Researcher: The surface our antibody Fv covers combines a helix bearing exposed hydrophobic side chains with a neighbouring charged loop. It belongs to a peptidoglycan binding domain-containing protein from Actinomycetes.

The target is: MERVAGDTAAPAPRPSATAPATSAPSAPARVPAEEGFLREGDSGPEVAELQERLLRIPDVYRSGAPDGRYDATLSAAVARFQLWYGVRGDETGVYGDDTRFALESRTGRPEG

The starting antibody is: VH: QVQLVQSGAEVKKPGSSVKVSCKASGYTFTDDAISWVRQAPGQGLEYLGYILPYDDHTNYNDKFKGRVTITADKSTSTAYMELSSLRSEDTAVYYCARVSLDYDFDDGYVWGQGTMVTVSS VL: DVVMTQSPLSLPVTLGQPASISCRSSQSPVLKYLKNLLYWFQQRPGQSPRRLIYKISERASGVPDRFSGSGSGTDFTLKISRVEAEDVGVYYCMQDWQLPPTFGQGTKLEIK

Structure prediction before any mutation:
Amino acid sequence: MERVAGDTAAPAPRPSATAPATSAPSAPARVPAEEGFLREGDSGPEVAELQERLLRIPDVYRSGAPDGRYDATLSAAVARFQLWYGVRGDETGVYGDDTRFALESRTGRPEG
Amino acid sequence: QVQLVQSGAEVKKPGSSVKVSCKASGYTFTDDAISWVRQAPGQGLEYLGYILPYDDHTNYNDKFKGRVTITADKSTSTAYMELSSLRSEDTAVYYCARVSLDYDFDDGYVWGQGTMVTVSS
Amino acid sequence: DVVMTQSPLSLPVTLGQPASISCRSSQSPVLKYLKNLLYWFQQRPGQSPRRLIYKISERASGVPDRFSGSGSGTDFTLKISRVEAEDVGVYYCMQDWQLPPTFGQGTKLEIK
Repeated sequence: MERVAGDTAAPAPRPSATAPATSAPSAPARVPAEEGFLREGDSGPEVAELQERLLRIPDVYRSGAPDGRYDATLSAAVARFQLWYGVRGDETGVYGDDTRFALESRTGRPEG
Repeated sequence: QVQLVQSGAEVKKPGSSVKVSCKASGYTFTDDAISWVRQAPGQGLEYLGYILPYDDHTNYNDKFKGRVTITADKSTSTAYMELSSLRSEDTAVYYCARVSLDYDFDDGYVWGQGTMVTVSS
Repeated sequence: DVVMTQSPLSLPVTLGQPASISCRSSQSPVLKYLKNLLYWFQQRPGQSPRRLIYKISERASGVPDRFSGSGSGTDFTLKISRVEAEDVGVYYCMQDWQLPPTFGQGTKLEIK
């Protein structure tokens, strides 16, 4: 018989905690579209803030995450917010000045 | 489970107003929208407007703008639709529906049982 | 407004036979992902509408697998592989990618 002893002794499958992602953050955000417009393909901390704000609005981005990447799902969520909140001054799915104003007024402005 | 219970049938005269209630249960009332849709006898479905109870934001179909008012009472989880200046053409069953804003969820629309509003002289 | 056009408006079907309902939108959404806000509802005689299909092709909870949806561009289709007596009613497509949300005229399915 003999049970395989080596496999049960190691805390082997736990992902190593010895490699915290302290030094591998995303590169600095790509330069956003002019005046801080954000659109599909952009990334960075301004995109993460947009995502965090959208997650506070009822159910326009419920399956989303603030990963700092402006993908098709985020574009759809921005478009849904624009549609339901009557934001008409920006391109659909693009986080421009009118959309930013509307979203920030409903979720509070960044401090600082 | 999501449930929407509407107020009972009404008979109204032309020129008057009607206010239909829609009491929601089975979810957090401020998480989703309530839309209102009507159906004239033997006809299809027609959108009236919606409310987001989170911040009382509303939208109205331009066809009805000026005659429709949609409100919500968060303390009772109840939405209301008021249609003013009633005409015989407004005779219909009026539905409320709970609408998820997130397209990824399969619970997008749940309908109330409907409220018959009859407008006659 | 986006006009949703259904055909046929009246659909008599023999029990056990397939049925197909067409829905065409007058416009595509600006963002391709937004066409996922295309729904089918079933309204049985004397009842309120119920959700049948969402996201063009996803069956709502409790909907039998004989129902399927498909579509691309402006053309959408609801199919019932084998019609049963309980399928009698009116079927509506609806777009919700542009305000106001709009419904097709309805297709009345009857057993002949």

Modeller: Every structure and outcome here is a prediction, with no measured affinity behind it. Numbering runs sequentially along each chain, and residues without a heavy-chain or light-chain label are the target's. Each round builds on the best design so far, the reference, and is judged against it.

Researcher: Heavy-chain D102, in CDR-H3, rests against D59 and R62 and hydrogen-bonds to the backbone of D59, R62 and S63. Would D102→G strengthen the grip?

Modeller: No, the predicted grip is far weaker, and no reliable binding arrangement emerges. Glycine probably sacrifices the side-chain hydrogen bonds and loosens the loop.

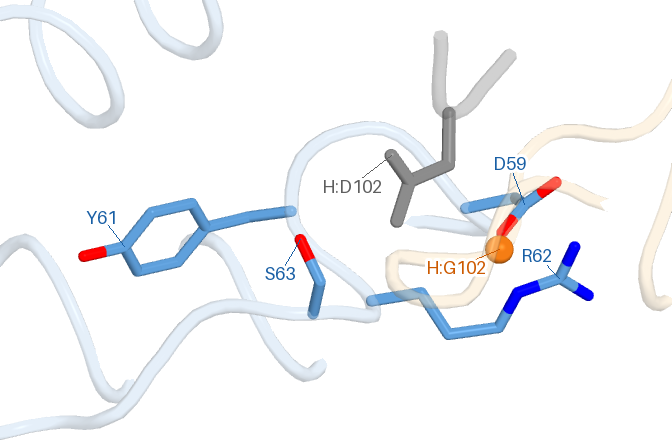
Heavy-chain D102→G on the reference pose near D59, R62 and S63, with the old side chain gray, the new residue orange and target residues blue. These views use one predicted model apiece and draw its polar contacts as dashes; the text counts only contacts that most of the models share.

Researcher: Heavy-chain Y50, in CDR-H2, lies against W84 and hydrogen-bonds to its backbone. Judge Y50→F: does binding drop?

Modeller: No, predicted binding holds steady. The pose shifts and the bond goes, but the ring still meets W84, suggesting the hydroxyl is dispensable. Tyrosine stays.

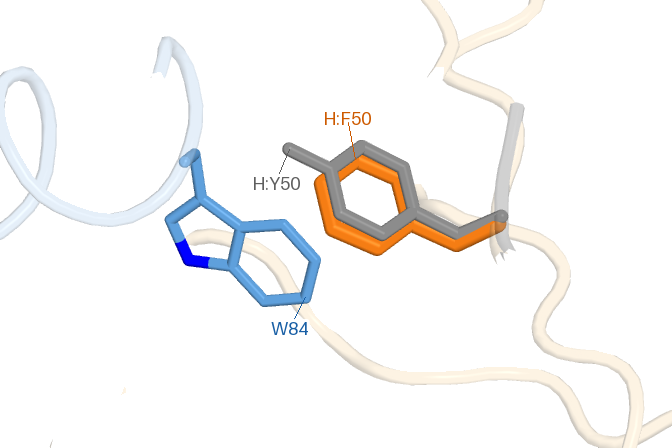
Heavy-chain Y50→F beside W84, with the reference laid onto the new pose.

Researcher: Heavy-chain D31, in CDR-H1, grazes P58 and D59, while heavy-chain Y54, in CDR-H2, leans on P58. Do D31→W and Y54→D together cost us anything?

Modeller: Yes, predicted binding falls sharply, leaving no dependable pose. Added bulk or the loss of the ring against P58 could be responsible; the pair doesn't separate them.

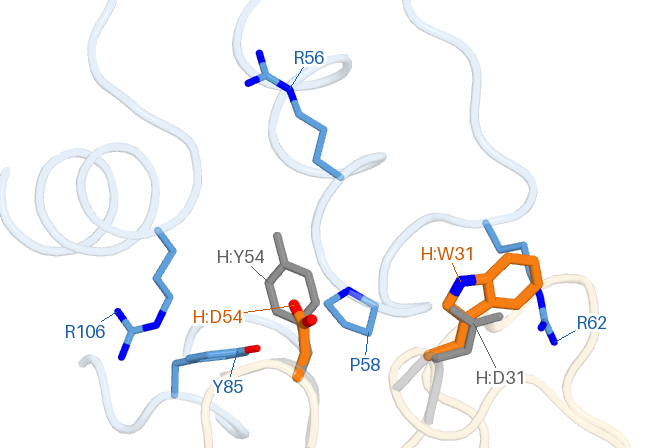
Heavy-chain D31→W and Y54→D on the reference pose, near P58, R62 and Y85.

Researcher: Heavy-chain L101, in CDR-H3, nestles among D59, V60 and W84. Would L101→W tighten binding?

Modeller: No, modelled binding weakens, and the antibody's placement becomes uncertain. Tryptophan may be too large for the space between loop and helix.

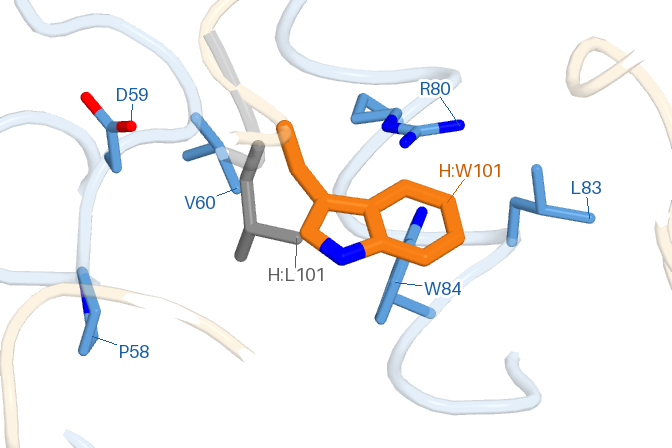
Heavy-chain L101→W on the reference pose, among D59, V60 and W84.

Researcher: Light-chain D96, in CDR-L3, only brushes L83 and W84. Does binding drop with D96→M?

Modeller: No, predicted binding climbs greatly, making this the reference. Methionine settles against W84, where a flexible nonpolar chain probably fits better than a charge. Elsewhere, heavy-chain D55 engages Y85 and heavy-chain D102 forms a salt bridge with R80, though heavy-chain D104 loses its bond to S63.

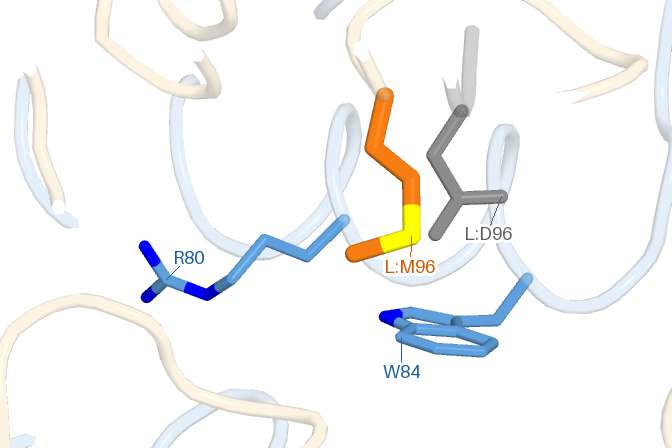
Light-chain D96→M beside R80 and W84.

Researcher: Heavy-chain F105, in CDR-H3, lies against R62. Does F105→Y cost anything?

Modeller: No cost; computed binding holds. Tyrosine makes the same contact, its hydroxyl apparently adding little, so the reference stands.

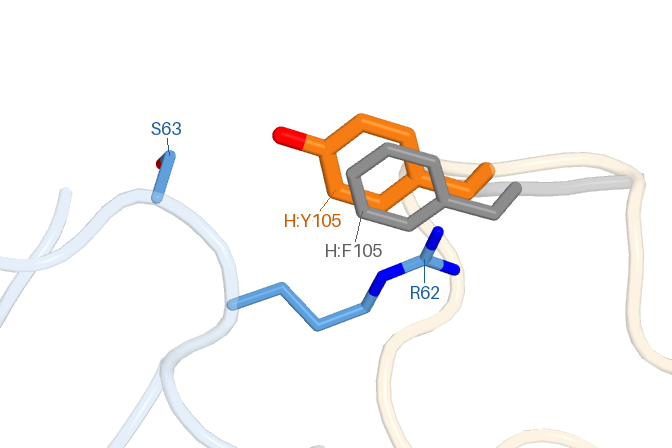
Heavy-chain F105→Y beside R62 and S63.

Researcher: Heavy-chain Y54 now hydrogen-bonds to the R56 backbone besides touching P58. Would Y54→R strengthen the grip?

Modeller: No, it weakens the predicted grip. Arginine keeps both interactions, so the contacts don't explain the loss.

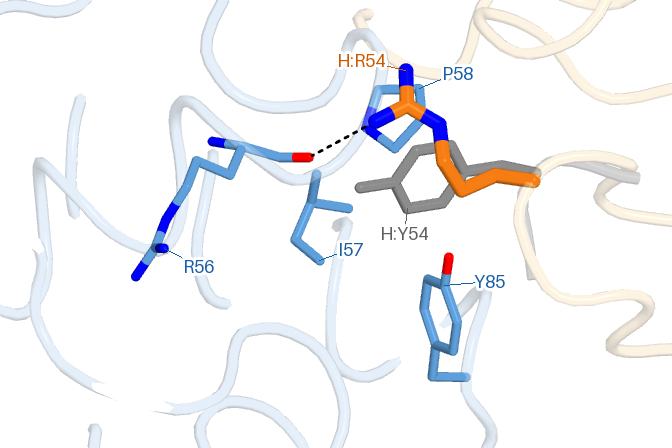
Heavy-chain Y54→R near R56, I57 and P58.

Researcher: Light-chain K32, in CDR-L1, just reaches E40. Judge K32→N: does binding fall?

Modeller: No, it is predicted to hold steady. Asparagine finds no lasting contact, suggesting the lysine's brush with E40 matters little. The mutation isn't kept.

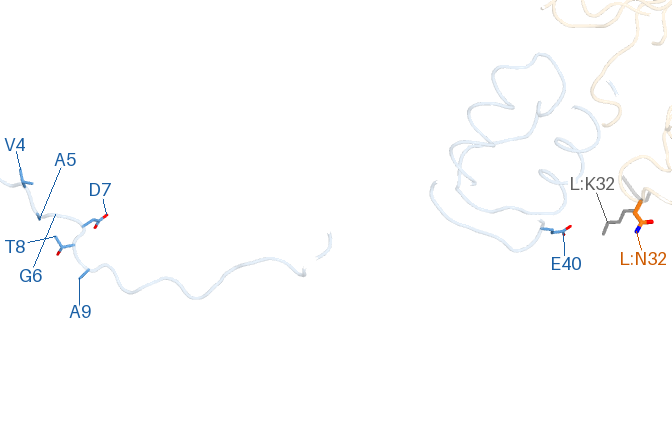
Light-chain K32→N near E40 and the target stretch from V4 to A9.

Researcher: Next door, light-chain L31 rests on T92. Does L31→S cost us binding?

Modeller: No, it gains predicted binding and becomes the reference. Serine still touches T92, so the contacts offer no clear cause, though a small polar residue may suit this polar neighbour.

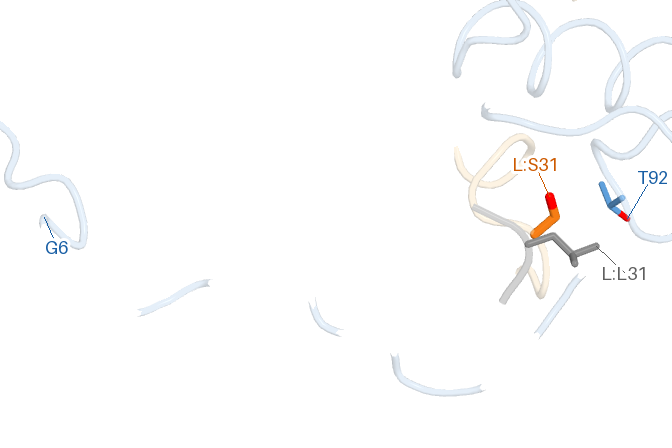
Light-chain L31→S near G6 and T92.

Researcher: Heavy-chain L52, in CDR-H2, sits against W84 and Y85; heavy-chain D104, in CDR-H3, has no stable partner. Would L52→F with D104→E improve the grip?

Modeller: No, the modelled grip weakens. Phenylalanine additionally reaches P58 and glutamate meets S63, but the pose shifts. The larger side chains may disturb the fit, though neither can be blamed alone.

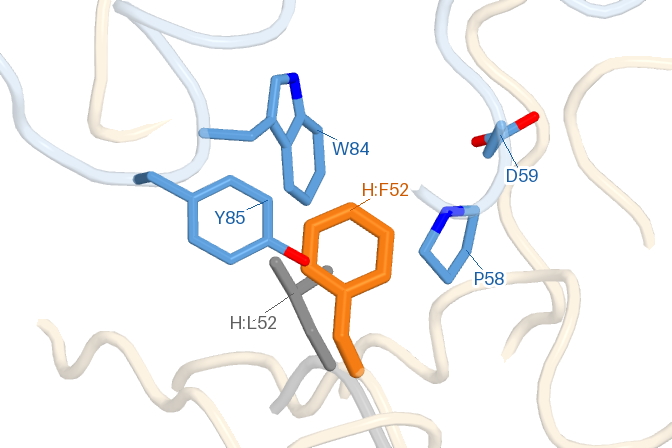
Heavy-chain L52→F among P58, W84 and Y85.

Researcher: Light-chain M96 presses against W84. Judge M96→V: does binding drop?

Modeller: Yes, predicted binding drops steeply. Valine scarcely reaches W84, and the pose moves. Since aspartate also fares poorly, this position seems to need length as well as nonpolar character.

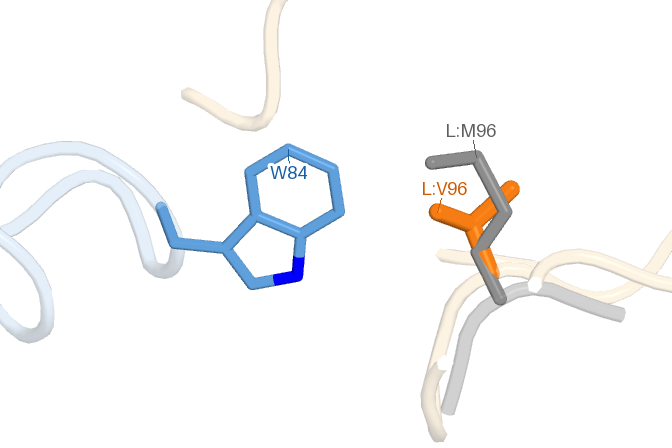
Light-chain M96→V beside W84, with the reference laid onto the new pose.

Researcher: Heavy-chain Y50 still touches W84 and bonds to its backbone. Does Y50→H cost anything?

Modeller: No cost is predicted. In a shifted pose, histidine touches W84 without the bond, and heavy-chain H57 switches its hydrogen bond from W84 to R106. As with phenylalanine, a ring seems sufficient. The reference is unchanged.

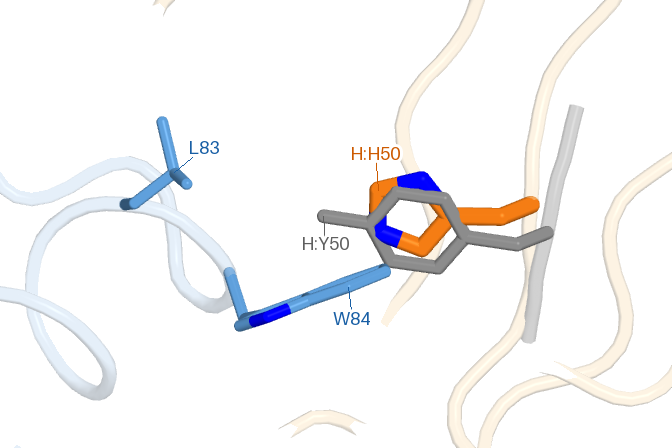
Heavy-chain Y50→H beside L83 and W84.

Researcher: Heavy-chain Y54 contacts P58, and heavy-chain F105 contacts R62. Would Y54→F with F105→Y strengthen binding?

Modeller: Yes, predicted binding strengthens, and both enter the reference. The pose shifts, with phenylalanine covering I57 and P58 and tyrosine staying on R62. A nonpolar ring plausibly suits that hydrophobic pair. Heavy-chain F105→Y alone is neutral on an earlier reference, but a joint effect remains possible.

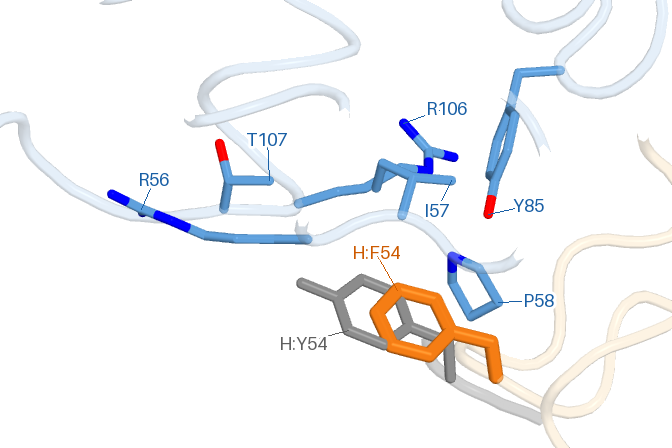
Heavy-chain Y54→F near I57, P58 and Y85.

Researcher: Heavy-chain S100, in CDR-H3, hydrogen-bonds to D59 and R62. Does binding drop with S100→K?

Modeller: No, computed binding stays level. Lysine brings positive charge near R62, and heavy-chain D107 loses its salt bridge there, while heavy-chain D102 gains a backbone bond to D59. The contacts don't readily explain this tolerance. Serine stays.

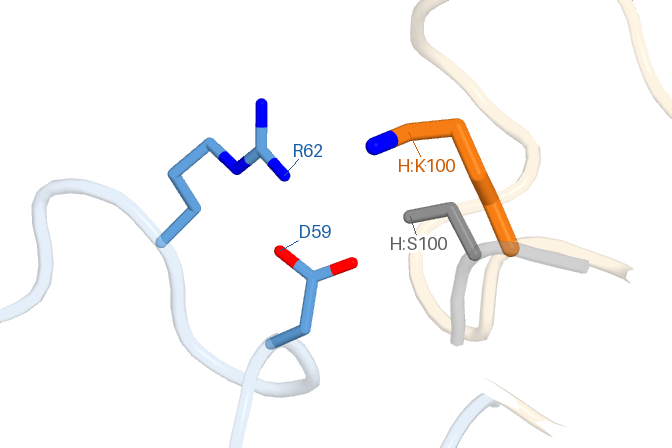
Heavy-chain S100→K beside D59 and R62.

Researcher: Light-chain S31 touches T92. Is there a cost to S31→D?

Modeller: None; predicted binding holds. Aspartate adds a hydrogen bond to T92, consistent with small polar residues suiting this spot, but the reference keeps serine.

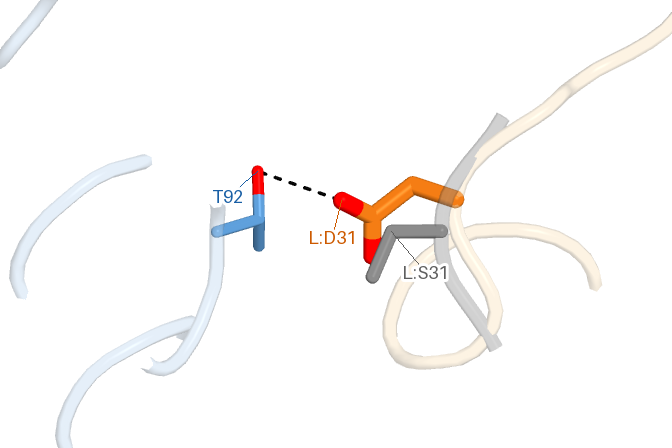
Light-chain S31→D beside T92.

Researcher: Light-chain V30, in CDR-L1, makes no lasting target contact. Would V30→H strengthen the grip?

Modeller: No, modelled binding stays roughly where it is. Histidine hydrogen-bonds to T92, perhaps merely replacing a bond to water. Valine stays.

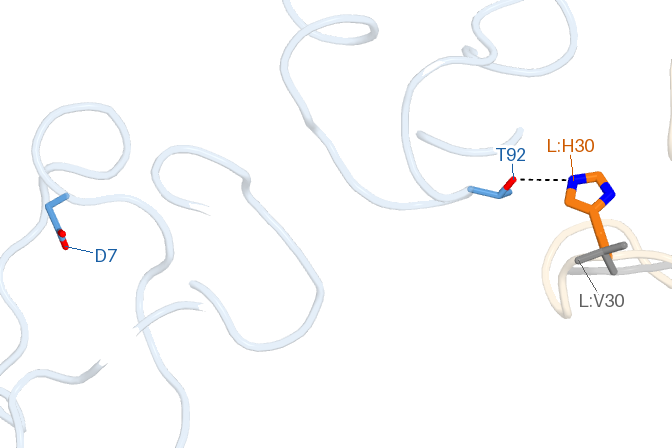
Light-chain V30→H near D7 and T92.

Researcher: Heavy-chain D32, in CDR-H1, sits near the likewise negative D59. Judge D32→Y: does binding drop?

Modeller: No, predicted binding climbs, and the mutation is kept. Tyrosine hydrogen-bonds to R62 and probably relieves the repulsion. Heavy-chain L101 also trades packing against D59 and V60 for R80 and L83.

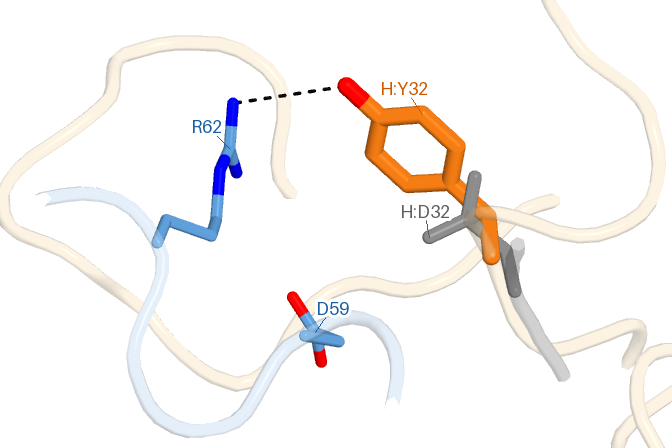
Heavy-chain D32→Y beside D59 and R62.

Researcher: Which design comes out best overall?

Modeller: The one carrying heavy-chain D32→Y, Y54→F and F105→Y with light-chain L31→S and D96→M, predicted to bind far better than the start.

Its sequence is: VH: QVQLVQSGAEVKKPGSSVKVSCKASGYTFTDYAISWVRQAPGQGLEYLGYILPFDDHTNYNDKFKGRVTITADKSTSTAYMELSSLRSEDTAVYYCARVSLDYDYDDGYVWGQGTMVTVSS VL: DVVMTQSPLSLPVTLGQPASISCRSSQSPVSKYLKNLLYWFQQRPGQSPRRLIYKISERASGVPDRFSGSGSGTDFTLKISRVEAEDVGVYYCMQMWQLPPTFGQGTKLEIK

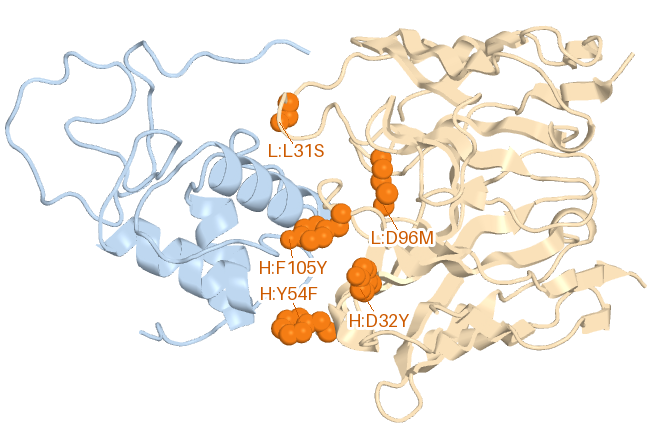
The whole final complex, with the target pale blue, the antibody pale orange and side chains that differ from the start as orange spheres.

Researcher: So what does this target want from a binder?

Modeller: The predictions favor a snug, largely nonpolar enclosure for W84: a long, flexible side chain at light-chain 96, a ring at heavy-chain 50, and leucines at heavy-chain 52 and 101. Beside I57 and P58, they favor phenylalanine at heavy-chain 54, at least alongside heavy-chain Y105.

Around D59 and R62, they favor hydrogen-bonding partners: tyrosine at heavy-chain 32 and aspartate at heavy-chain 102, which also pairs with R80. Near T92, light-chain 31 does best small and polar.

They disfavor short side chains at light-chain 96 and, on the heavy chain, glycine at 102, tryptophan at 101, arginine at 54 and aspartate at 32. Extra hydrogen bonds to T92 bring little predicted benefit.